# Reading a Mixed Greasy and Polar Surface: A Helical Binder Against a Toprim Domain

How does a small helical protein hold a surface that is neither cleanly greasy nor cleanly polar? The site here combines tyrosines, which offer both a ring and a hydroxyl, with isoleucines and leucines that favor nonpolar partners. A lysine brings positive charge, and loops expose backbone groups that can take part in hydrogen bonds. A binder has to cover the greasy parts without burying polar groups that are left unpaired.

The target is a Toprim domain-containing protein from Sulfurihydrogenibium; Toprim domains are best known from topoisomerases and primases. The binder is a minibinder of 89 residues, with two helices joined by a glycine-rich linker. Structures and rankings alike are computed, and no laboratory measurement of binding supports them.

Target sequence: MLVEGKRDLKKLSSYGISNIIVLQGKKYYDVVESILNNFNKCIILFDVDKHGDKMFQKFSQMLKAEGIQVDSSYRDYIKSLNIEEIENLP

Starting design: DLEEEIRELEKKLRKLEKKMEKRLKEFLRKQAEEAAAAGGGGSPEAKKEQSIIMMFMAVEFLEMLRLHNQMDQLEQQLRRARRRRRRQQ

Co-folded model of the target and the binder:
């Protein structure tokens, strides 16, 4: 699972979710390599805003080119709730 | 048995997906009803009800995310086990 920041990681980890990769403070190339080494499928949960949309498209293209399945269904669900940041989940 | 564990998680995910679909439809229906209520800014009761539905949807979303992540881990373990078996043949 790929998230944008450390606060997102903390929030999701409190619910018992594991195998979370944080983008903040890392080169995009290194993040993609980490995913390739550990997973065949990636859920992307970047914040639902203009920056997050650009990042989602960029990483979706890079991961799909490497044969990784990108799952957008969870991010699409969050978007339908008008929730912009993962850290703002209850 | 990894295959059995994956099948059990798939069943839980399907049940949870159905719950989430029902709640999403309910949420969207109520949102449309408030918009149709003649430019109503929403009553306090309607806003409270939407907040409650959103909380249930967020909790169910997090549980579904947790189960899906666990299933992906088990699927990776299964692929590794199958690769080891092929190398021994």
């Amino acid at each position: 699972m790929l998230v944008e920041g450390k606060r997102d990681l903390k929030k999701l980890s409190s619910y018992g979710i594991s195998n979370i990769i944080v983008l903040q403070g890392k080169k995009y190339y290194d993040v993609v390599e980490s995913i390739l080494n550990n997973f065949n499928k990636c859920i992307i949960l970047f914040d639902v805003d203009k920056h997050g949309d650009k990042m989602f498209q960029k990483f979706s293209q890079m991961l799909k080119a490497e044969g990784i399945q990108v799952d957008s269904s969870y991010r699409d669900y969050i978007k339908s709730l008008n929730i912009e940041e993962i850290e703002n989940l209850p | 048995d990894l295959e059995e564990e994956i099948r059990e998680l798939e069943k839980k995910l399907r049940k949870l997906e159905k719950k989430m679909e029902k709640r999403l439809k309910e949420f969207l229906r109520k949102q449309a009803e408030e918009a149709a209520a003649a430019g109503g800014g929403g009553s306090p009761e309607a806003k409270k009800e939407q907040s409650i539905i959103m909380m249930f949807m967020a909790v169910e979303f997090l549980e579904m995310l947790r189960l899906h992540n666990q299933m992906d881990q088990l699927e990776q373990q299964l692929r590794r086990a199958r690769r080891r078996r092929r190398r021994q043949q």

The starting design is the first parent sequence. The model does not place it reliably on the target, so its contacts cannot be read. Each design below changes the current parent sequence, and a mutation is carried forward only if the result ranks higher.

## 1. L65F

Q: L65 lies in the middle of the binder's helix 2. Its contacts in the parent sequence are unknown, because the placement is unreliable. What happens when the mutation L65F swaps this branched, greasy side chain for a larger aromatic ring?

A: The design is a poorer predicted binder, and the parent sequence stays. The new placement is unreliable too, so no contact explains the drop. Phenylalanine is still greasy, so the ring's bulk or flat shape may be what suits this position less well.

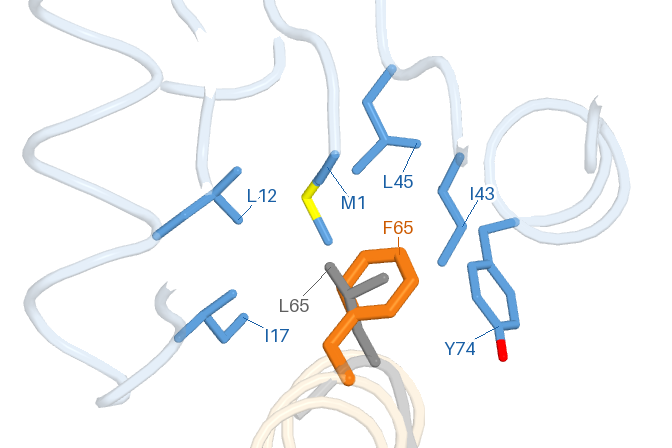
Close-up of L65F, with the old side chain in gray, the new one in orange and target residues M1, L12, I17, I43, L45 and Y74 in blue. Here and below, any dashes link polar atoms that lie close in one sampled model; a bond that most other predictions lack is treated as absent in the text.

## 2. L65Q

Q: The same binder leucine, still without a readable contact, now becomes glutamine. L65Q replaces a greasy side chain with one that ends in a polar amide. Does position 65 accept polarity?

A: L65Q is expected to hurt, and it is not kept. The model again gives no dependable contacts. One plausible reason is that an amide pays a cost wherever it is buried without a hydrogen-bonding partner, a cost leucine never faces.

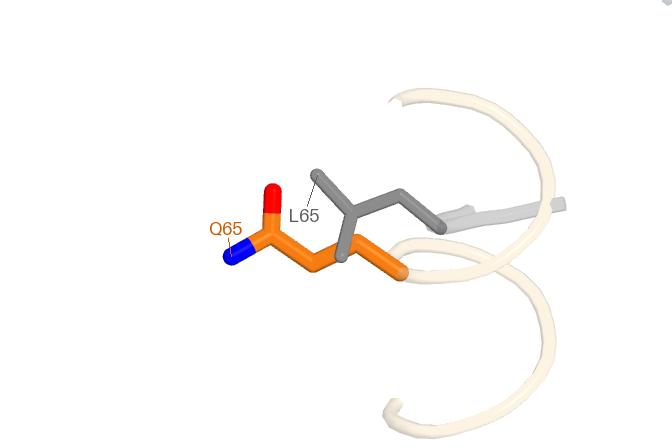
Close-up of L65Q, with the old binder laid onto the new pose; no target residue is close enough to be drawn.

## 3. L65M

Q: Methionine is greasy like leucine and similar in size, but unbranched and more flexible. With the parent's contacts at L65 still unknown, how does L65M compare?

A: It ranks lower than the parent sequence, which remains in place. No trustworthy contact appears to account for this. Since methionine is neither polar nor much larger, greasiness alone does not seem to be enough here; leucine's compact, branched shape may matter.

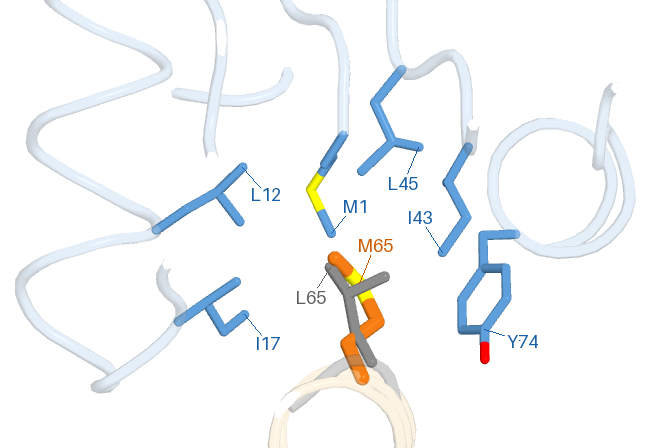
Close-up of L65M, with target residues M1, L12, I17, I43, L45 and Y74.

## 4. F61Y

Q: F61 sits about one helical turn before L65 in helix 2, and its partners cannot be read in the parent sequence. F61Y keeps the aromatic ring and adds a hydroxyl. Is that small polar addition useful?

A: By the score, the design is inferior, so F61 stays. The model offers no reliable contact for the tyrosine. The ring is preserved, which makes the added hydroxyl the likeliest source of trouble, perhaps because it lacks a good polar partner.

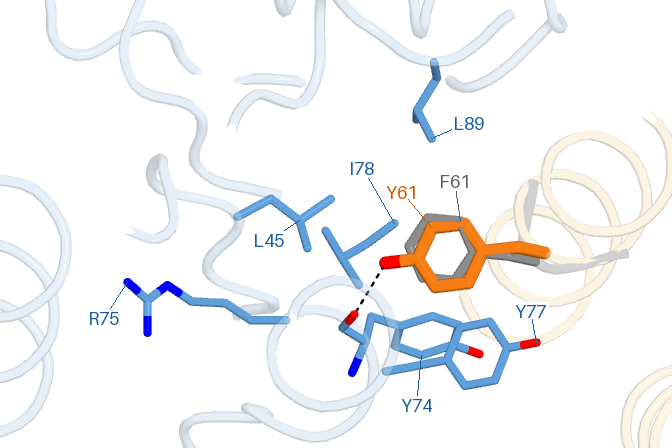
Close-up of F61Y, with target residues L45, Y74, R75, Y77, I78 and L89.

## 5. L24S

Q: Attention moves to helix 1, where L24 also has no contact that can be assigned. L24S replaces a sizeable greasy side chain with a small polar one. How much does the prediction depend on this leucine?

A: Very little, it seems: the design ranks level with the parent sequence, which is retained. Contacts remain unreadable, so they cannot say why. Losing so much greasy surface at no predicted cost suggests that L24 contributes little in this unsettled model.

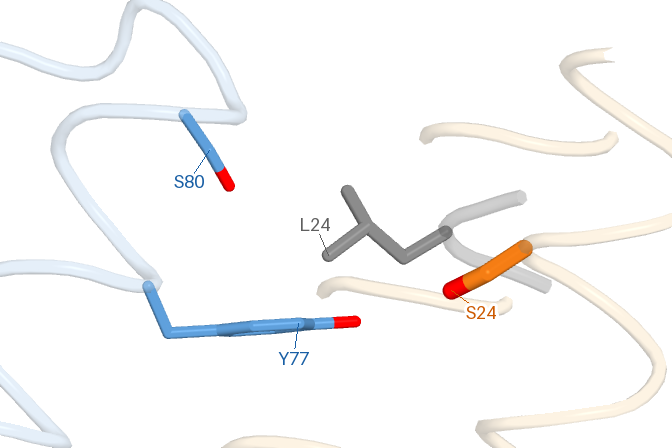
Close-up of L24S, with target residues Y77 and S80.

## 6. H68P

Q: H68 is in helix 2, one turn beyond L65, and its role in the parent sequence is not visible. H68P brings in proline, whose side chain loops back onto its own backbone. Can the helix take it?

A: H68P is expected to hurt, and the histidine is kept. No contact can be read with confidence. Proline lacks the backbone hydrogen that helices normally use for hydrogen bonding, so a disturbed helix is a likely explanation.

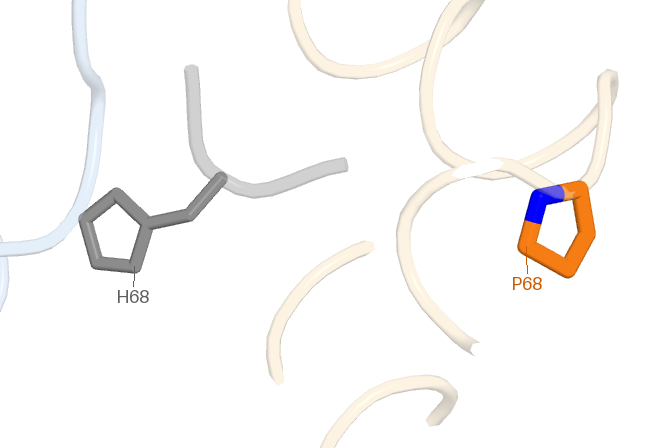
Close-up of H68P, with the old binder laid onto the new pose; no target residue is close enough to be drawn.

## 7. L65I

Q: Isoleucine has the same atoms as leucine, but it branches closer to the backbone. At position 65, where the parent's contacts are still hidden, does L65I make a difference?

A: It does: this is a poorer predicted binder than the parent sequence, which carries on unchanged. The contacts stay unresolved. With size and greasiness matched, the position of the branch is the obvious difference, which fits the idea that this site is sensitive to shape.

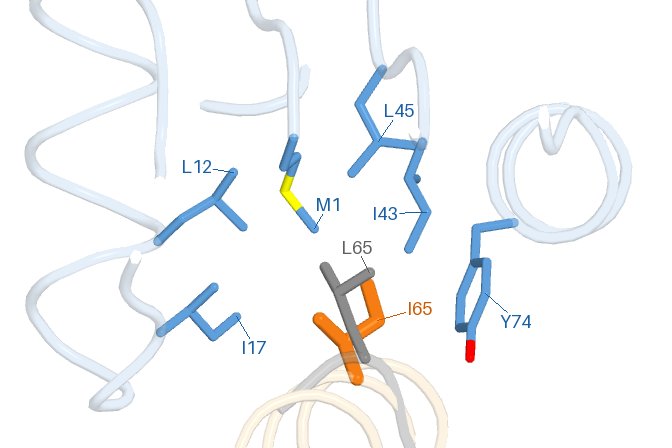
Close-up of L65I, with target residues M1, L12, I17, I43, L45 and Y74.

## 8. L24M

Q: Back in helix 1, L24M exchanges leucine for a more flexible greasy side chain. The parent's L24 still has no assignable partner. Does flexibility bring anything?

A: The score barely distinguishes the two, and L24 is kept. The model shows no reliable contact before or after. Serine also leaves the ranking level at this position, so the prediction seems insensitive to the side chain here, at least while the placement is uncertain.

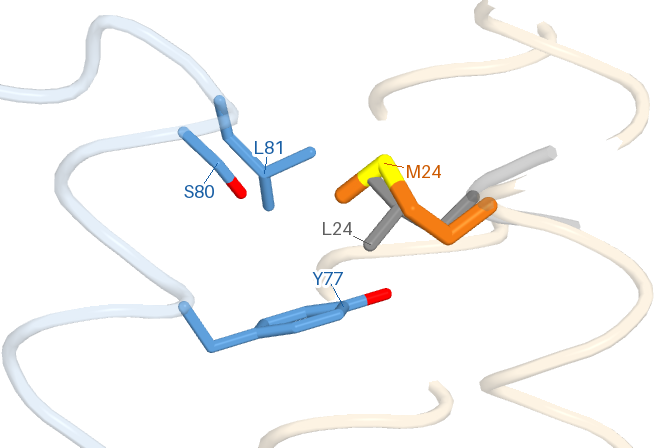
Close-up of L24M, with target residues Y77, S80 and L81.

## 9. D72T

Q: D72 lies further along helix 2, one turn beyond H68, and carries a negative charge. What it faces in the parent sequence is unknown. D72T removes the charge and leaves a small side chain with a hydroxyl. Is the charge important?

A: The design comes out about equal to the parent sequence, so D72 remains. There are no dependable contacts to interpret. Removing the charge in this way appears neither costly nor helpful in the prediction.

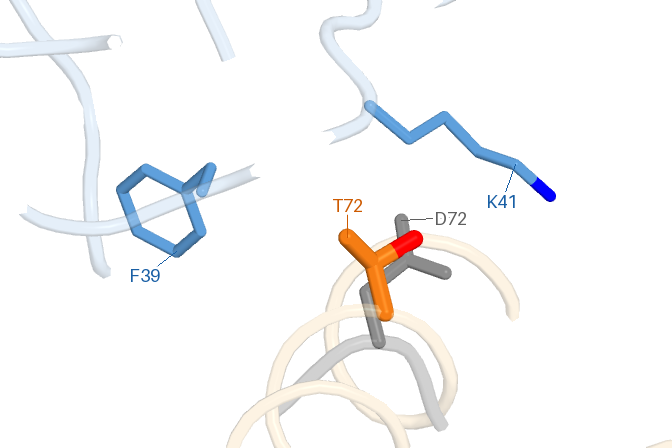
Close-up of D72T, with target residues F39 and K41.

## 10. M64L

Q: M64 is the neighbor of L65 in helix 2, and its contacts are also unreadable. M64L trades a flexible greasy side chain for a more compact one. Does the prediction prefer either?

A: Neither is clearly preferred; the design ranks about the same, and the methionine stays. No contact can be cited. The two side chains are similar in size and both nonpolar, which may be why the exchange passes almost unnoticed.

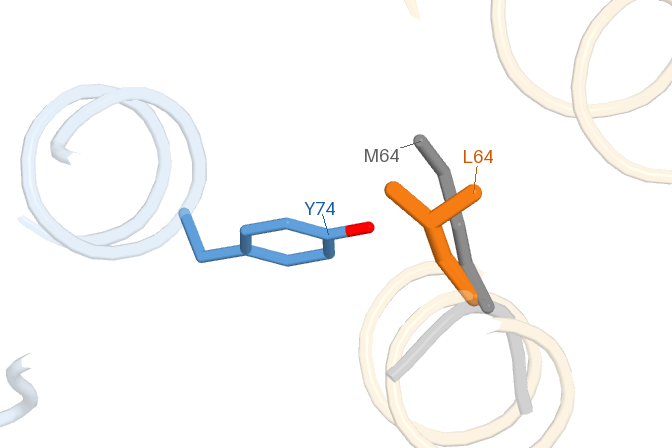
Close-up of M64L, with target residue Y74.

## 11. L65N

Q: L65N places a short, polar amide where the parent sequence has leucine, whose partners remain unknown. Would a smaller polar group fare differently from glutamine?

A: The mutation ranks lower, as glutamine does, and L65 is kept. Its contacts cannot be read either. Asparagine gives up greasy surface and adds a group that needs hydrogen-bonding partners, a likely double cost at this position.

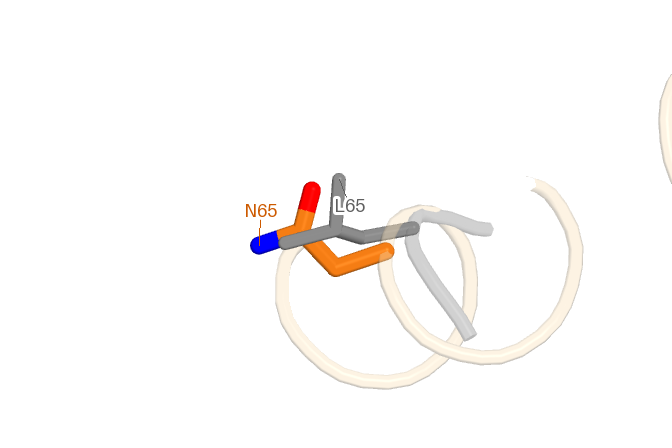
Close-up of L65N, with the old binder laid onto the new pose; no target residue is close enough to be drawn.

## 12. D72I

Q: Position 72 in helix 2 returns, with the parent's aspartate still lacking any readable contact. D72I removes the negative charge and puts a fully greasy, branched side chain in its place. How does that compare?

A: This is a far better predicted binder, and D72I becomes part of the parent sequence. The model now shows I72 against the target's K41 and I43. Threonine also removes the charge without any gain, so the added greasy surface, well matched to I43, is the likelier reason.

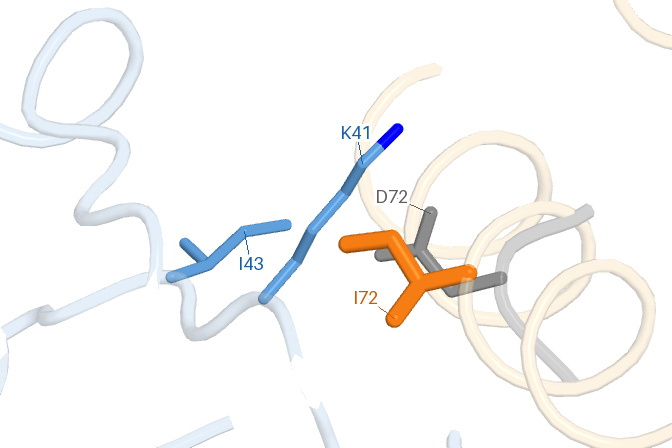
Close-up of D72I, with target residues K41 and I43.

## 13. H68T

Q: With I72 in the parent sequence, the neighborhood of H68 can be read: it rests against the target's I43 and Y74 and hydrogen-bonds to Y74. H68T swaps the ring for a small side chain with a hydroxyl. Can threonine do the same job?

A: By the score it is inferior, and H68 stays. Yet T68 is modelled against the same two residues, with a hydrogen bond to Y74 as before. The listed contacts therefore do not explain the loss. Threonine's smaller surface may simply cover less of the target.

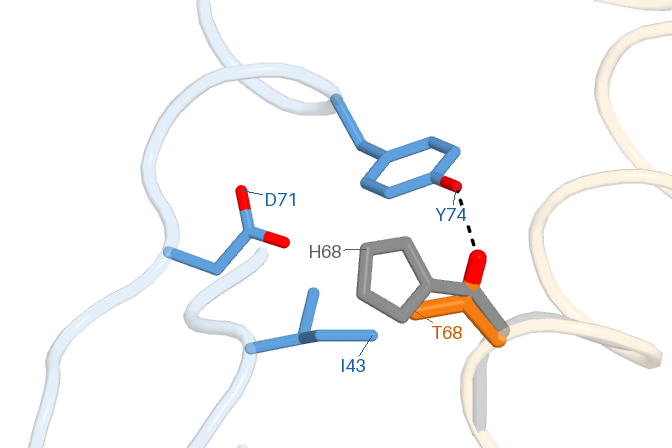
Close-up of H68T, with target residues I43, D71 and Y74.

## 14. R66M

Q: R66, next to L65 in helix 2, lies along the target's G16 and I17 in the parent sequence. R66M removes the positive charge and shortens the side chain while leaving it greasy. Is that a good trade beside an isoleucine?

A: The mutation is expected to hurt, so the arginine is retained. M66 still meets I17 but no longer reaches G16, and elsewhere the binder's L62 loses its contact with L89. Methionine's shorter reach is a plausible cause of the lost G16 contact.

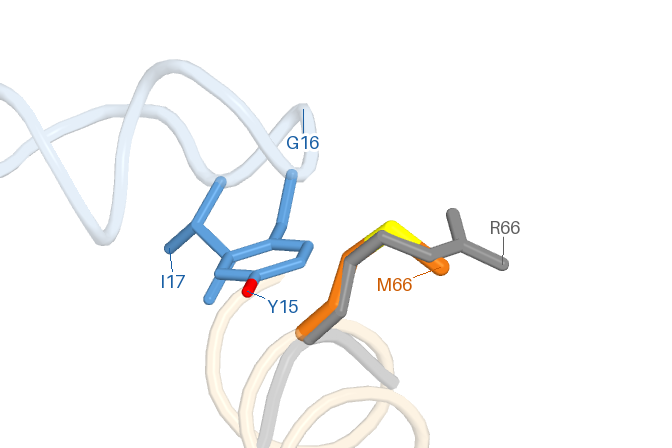
Close-up of R66M, with target residues Y15, G16 and I17.

## 15. M20F

Q: M20 is in helix 1, where it touches the target's Y77 in the parent sequence. M20F offers that tyrosine an aromatic ring in place of a flexible chain. Which partner does Y77 prefer?

A: The design ranks higher, and M20F joins the parent sequence. F20 still lies against Y77. Nearby, E21 gains contact with Y77 and a hydrogen bond to it, while L24 reaches S80. In exchange, L62 loses L89 and R66 loses G16. Ring-to-ring contact may favor phenylalanine, though the surrounding shifts could contribute too.

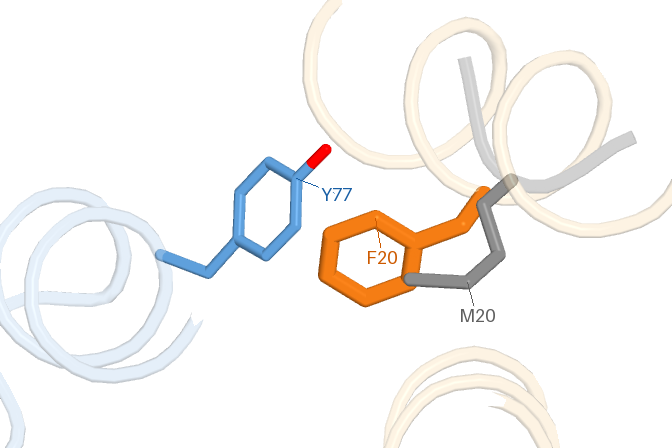
Close-up of M20F, with target residue Y77.

## 16. M55Y

Q: M55, near the start of helix 2, contacts P90 at the target's tail end. M55Y brings a larger aromatic side chain with a hydroxyl. Does it hold the proline better?

A: The design is on a par with the parent sequence, which keeps M55. In the model, Y55 only grazes P90, so the larger side chain gains no firmer hold. A single contact at the chain's end may carry little weight in the prediction.

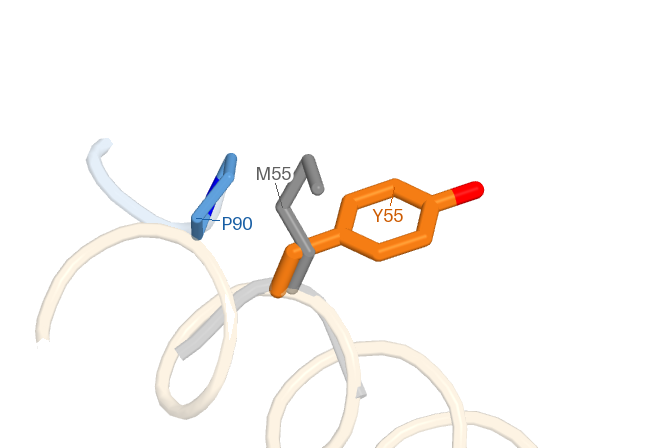
Close-up of M55Y, with target residue P90.

## 17. F61M

Q: In the current parent sequence, F61 has clear neighbors: the target's Y74, Y77, I78 and L89. F61M replaces the rigid ring with a flexible, nonpolar chain. Is a ring needed among these residues?

A: It is not, according to the model: F61M is superior by the score and enters the parent sequence. M61 keeps Y74, Y77 and I78 but gives up L89, which L62 now covers. L24 also gains Y77, and Q31 forms a hydrogen bond to N82, while M54 loses P90 and A58 loses L89. Methionine's flexibility may let it fit between the tyrosines while staying nonpolar, unlike the tyrosine tried here earlier.

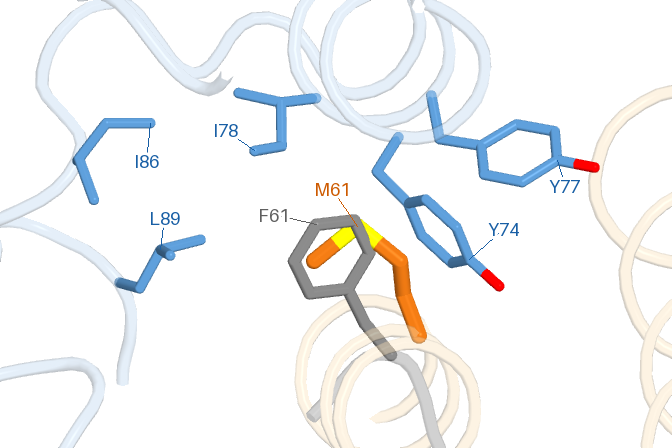
Close-up of F61M, with target residues Y74, Y77, I78, I86 and L89.

## 18. M54K

Q: M54, in helix 2, touches the target's L81 and I83 in the parent sequence. M54K keeps a long chain but ends it in a positive charge. Does a polar tip help on this greasy patch?

A: The prediction calls it even, and M54 stays. K54 still lies along I83, and its side chain now hydrogen-bonds to the backbone of L81. That new bond may roughly offset the greasy contact given up at L81.

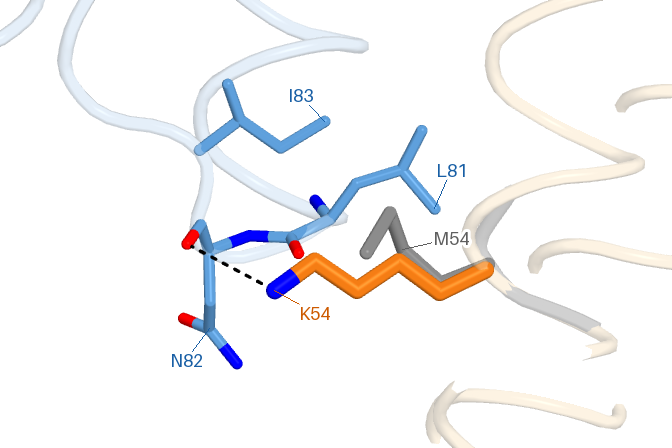
Close-up of M54K, with target residues L81, N82 and I83.

## The final design

The overall best is the parent sequence that carries M20F + F61M + D72I. It is a far better predicted binder than the starting design, and its modelled interface is confident.

Final design: DLEEEIRELEKKLRKLEKKFEKRLKEFLRKQAEEAAAAGGGGSPEAKKEQSIIMMFMAVEMLEMLRLHNQMIQLEQQLRRARRRRRRQQ

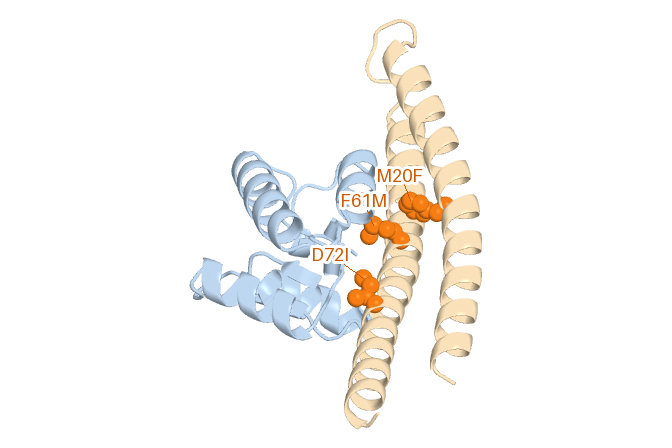
The whole final complex, with the target in pale blue, the binder in pale orange and the side chains that differ from the start shown as orange spheres.

## What this target wants from a binder

The predictions favor a largely greasy stripe along helix 2, supported by helix 1. At position 72, a greasy isoleucine against K41 and I43 is strongly preferred to aspartate or threonine. At 65, leucine meets M1, I17, I43 and Y74, and all five replacements rank lower, whether polar, aromatic, straighter or differently branched. Those five were tried before the placement became readable, so the link to these contacts is an inference.

Around the tyrosines, the predictions favor nonpolar side chains that fit closely. Methionine at 61 touches Y74, Y77 and I78 and ranks above phenylalanine, while tyrosine ranks below phenylalanine in the earlier parent. Phenylalanine at 20 is preferred to methionine beside Y77. Both gains come with shifts elsewhere, so the new side chains may not deserve all the credit.

Polar side chains seem best placed at the edges, where they find partners. H68 pairs with Y74 and ranks above threonine and proline, and R66 covers G16 and I17 better than methionine does. In the final model, N69 and Q73 hydrogen-bond to the backbone of S18, Q76 to that of N38, and E75 forms a salt bridge with K41. None of these four was varied, so their importance is untested.

Some positions look forgiving: 24, 54, 55 and 64 each accept the changes tried with little predicted effect, though 24 and 64 were tested only before the placement was clear. What the predictions advise against is a polar or reshaped side chain at 65, a proline at 68, an acidic residue at 72, and a hydroxyl added to the ring at 61.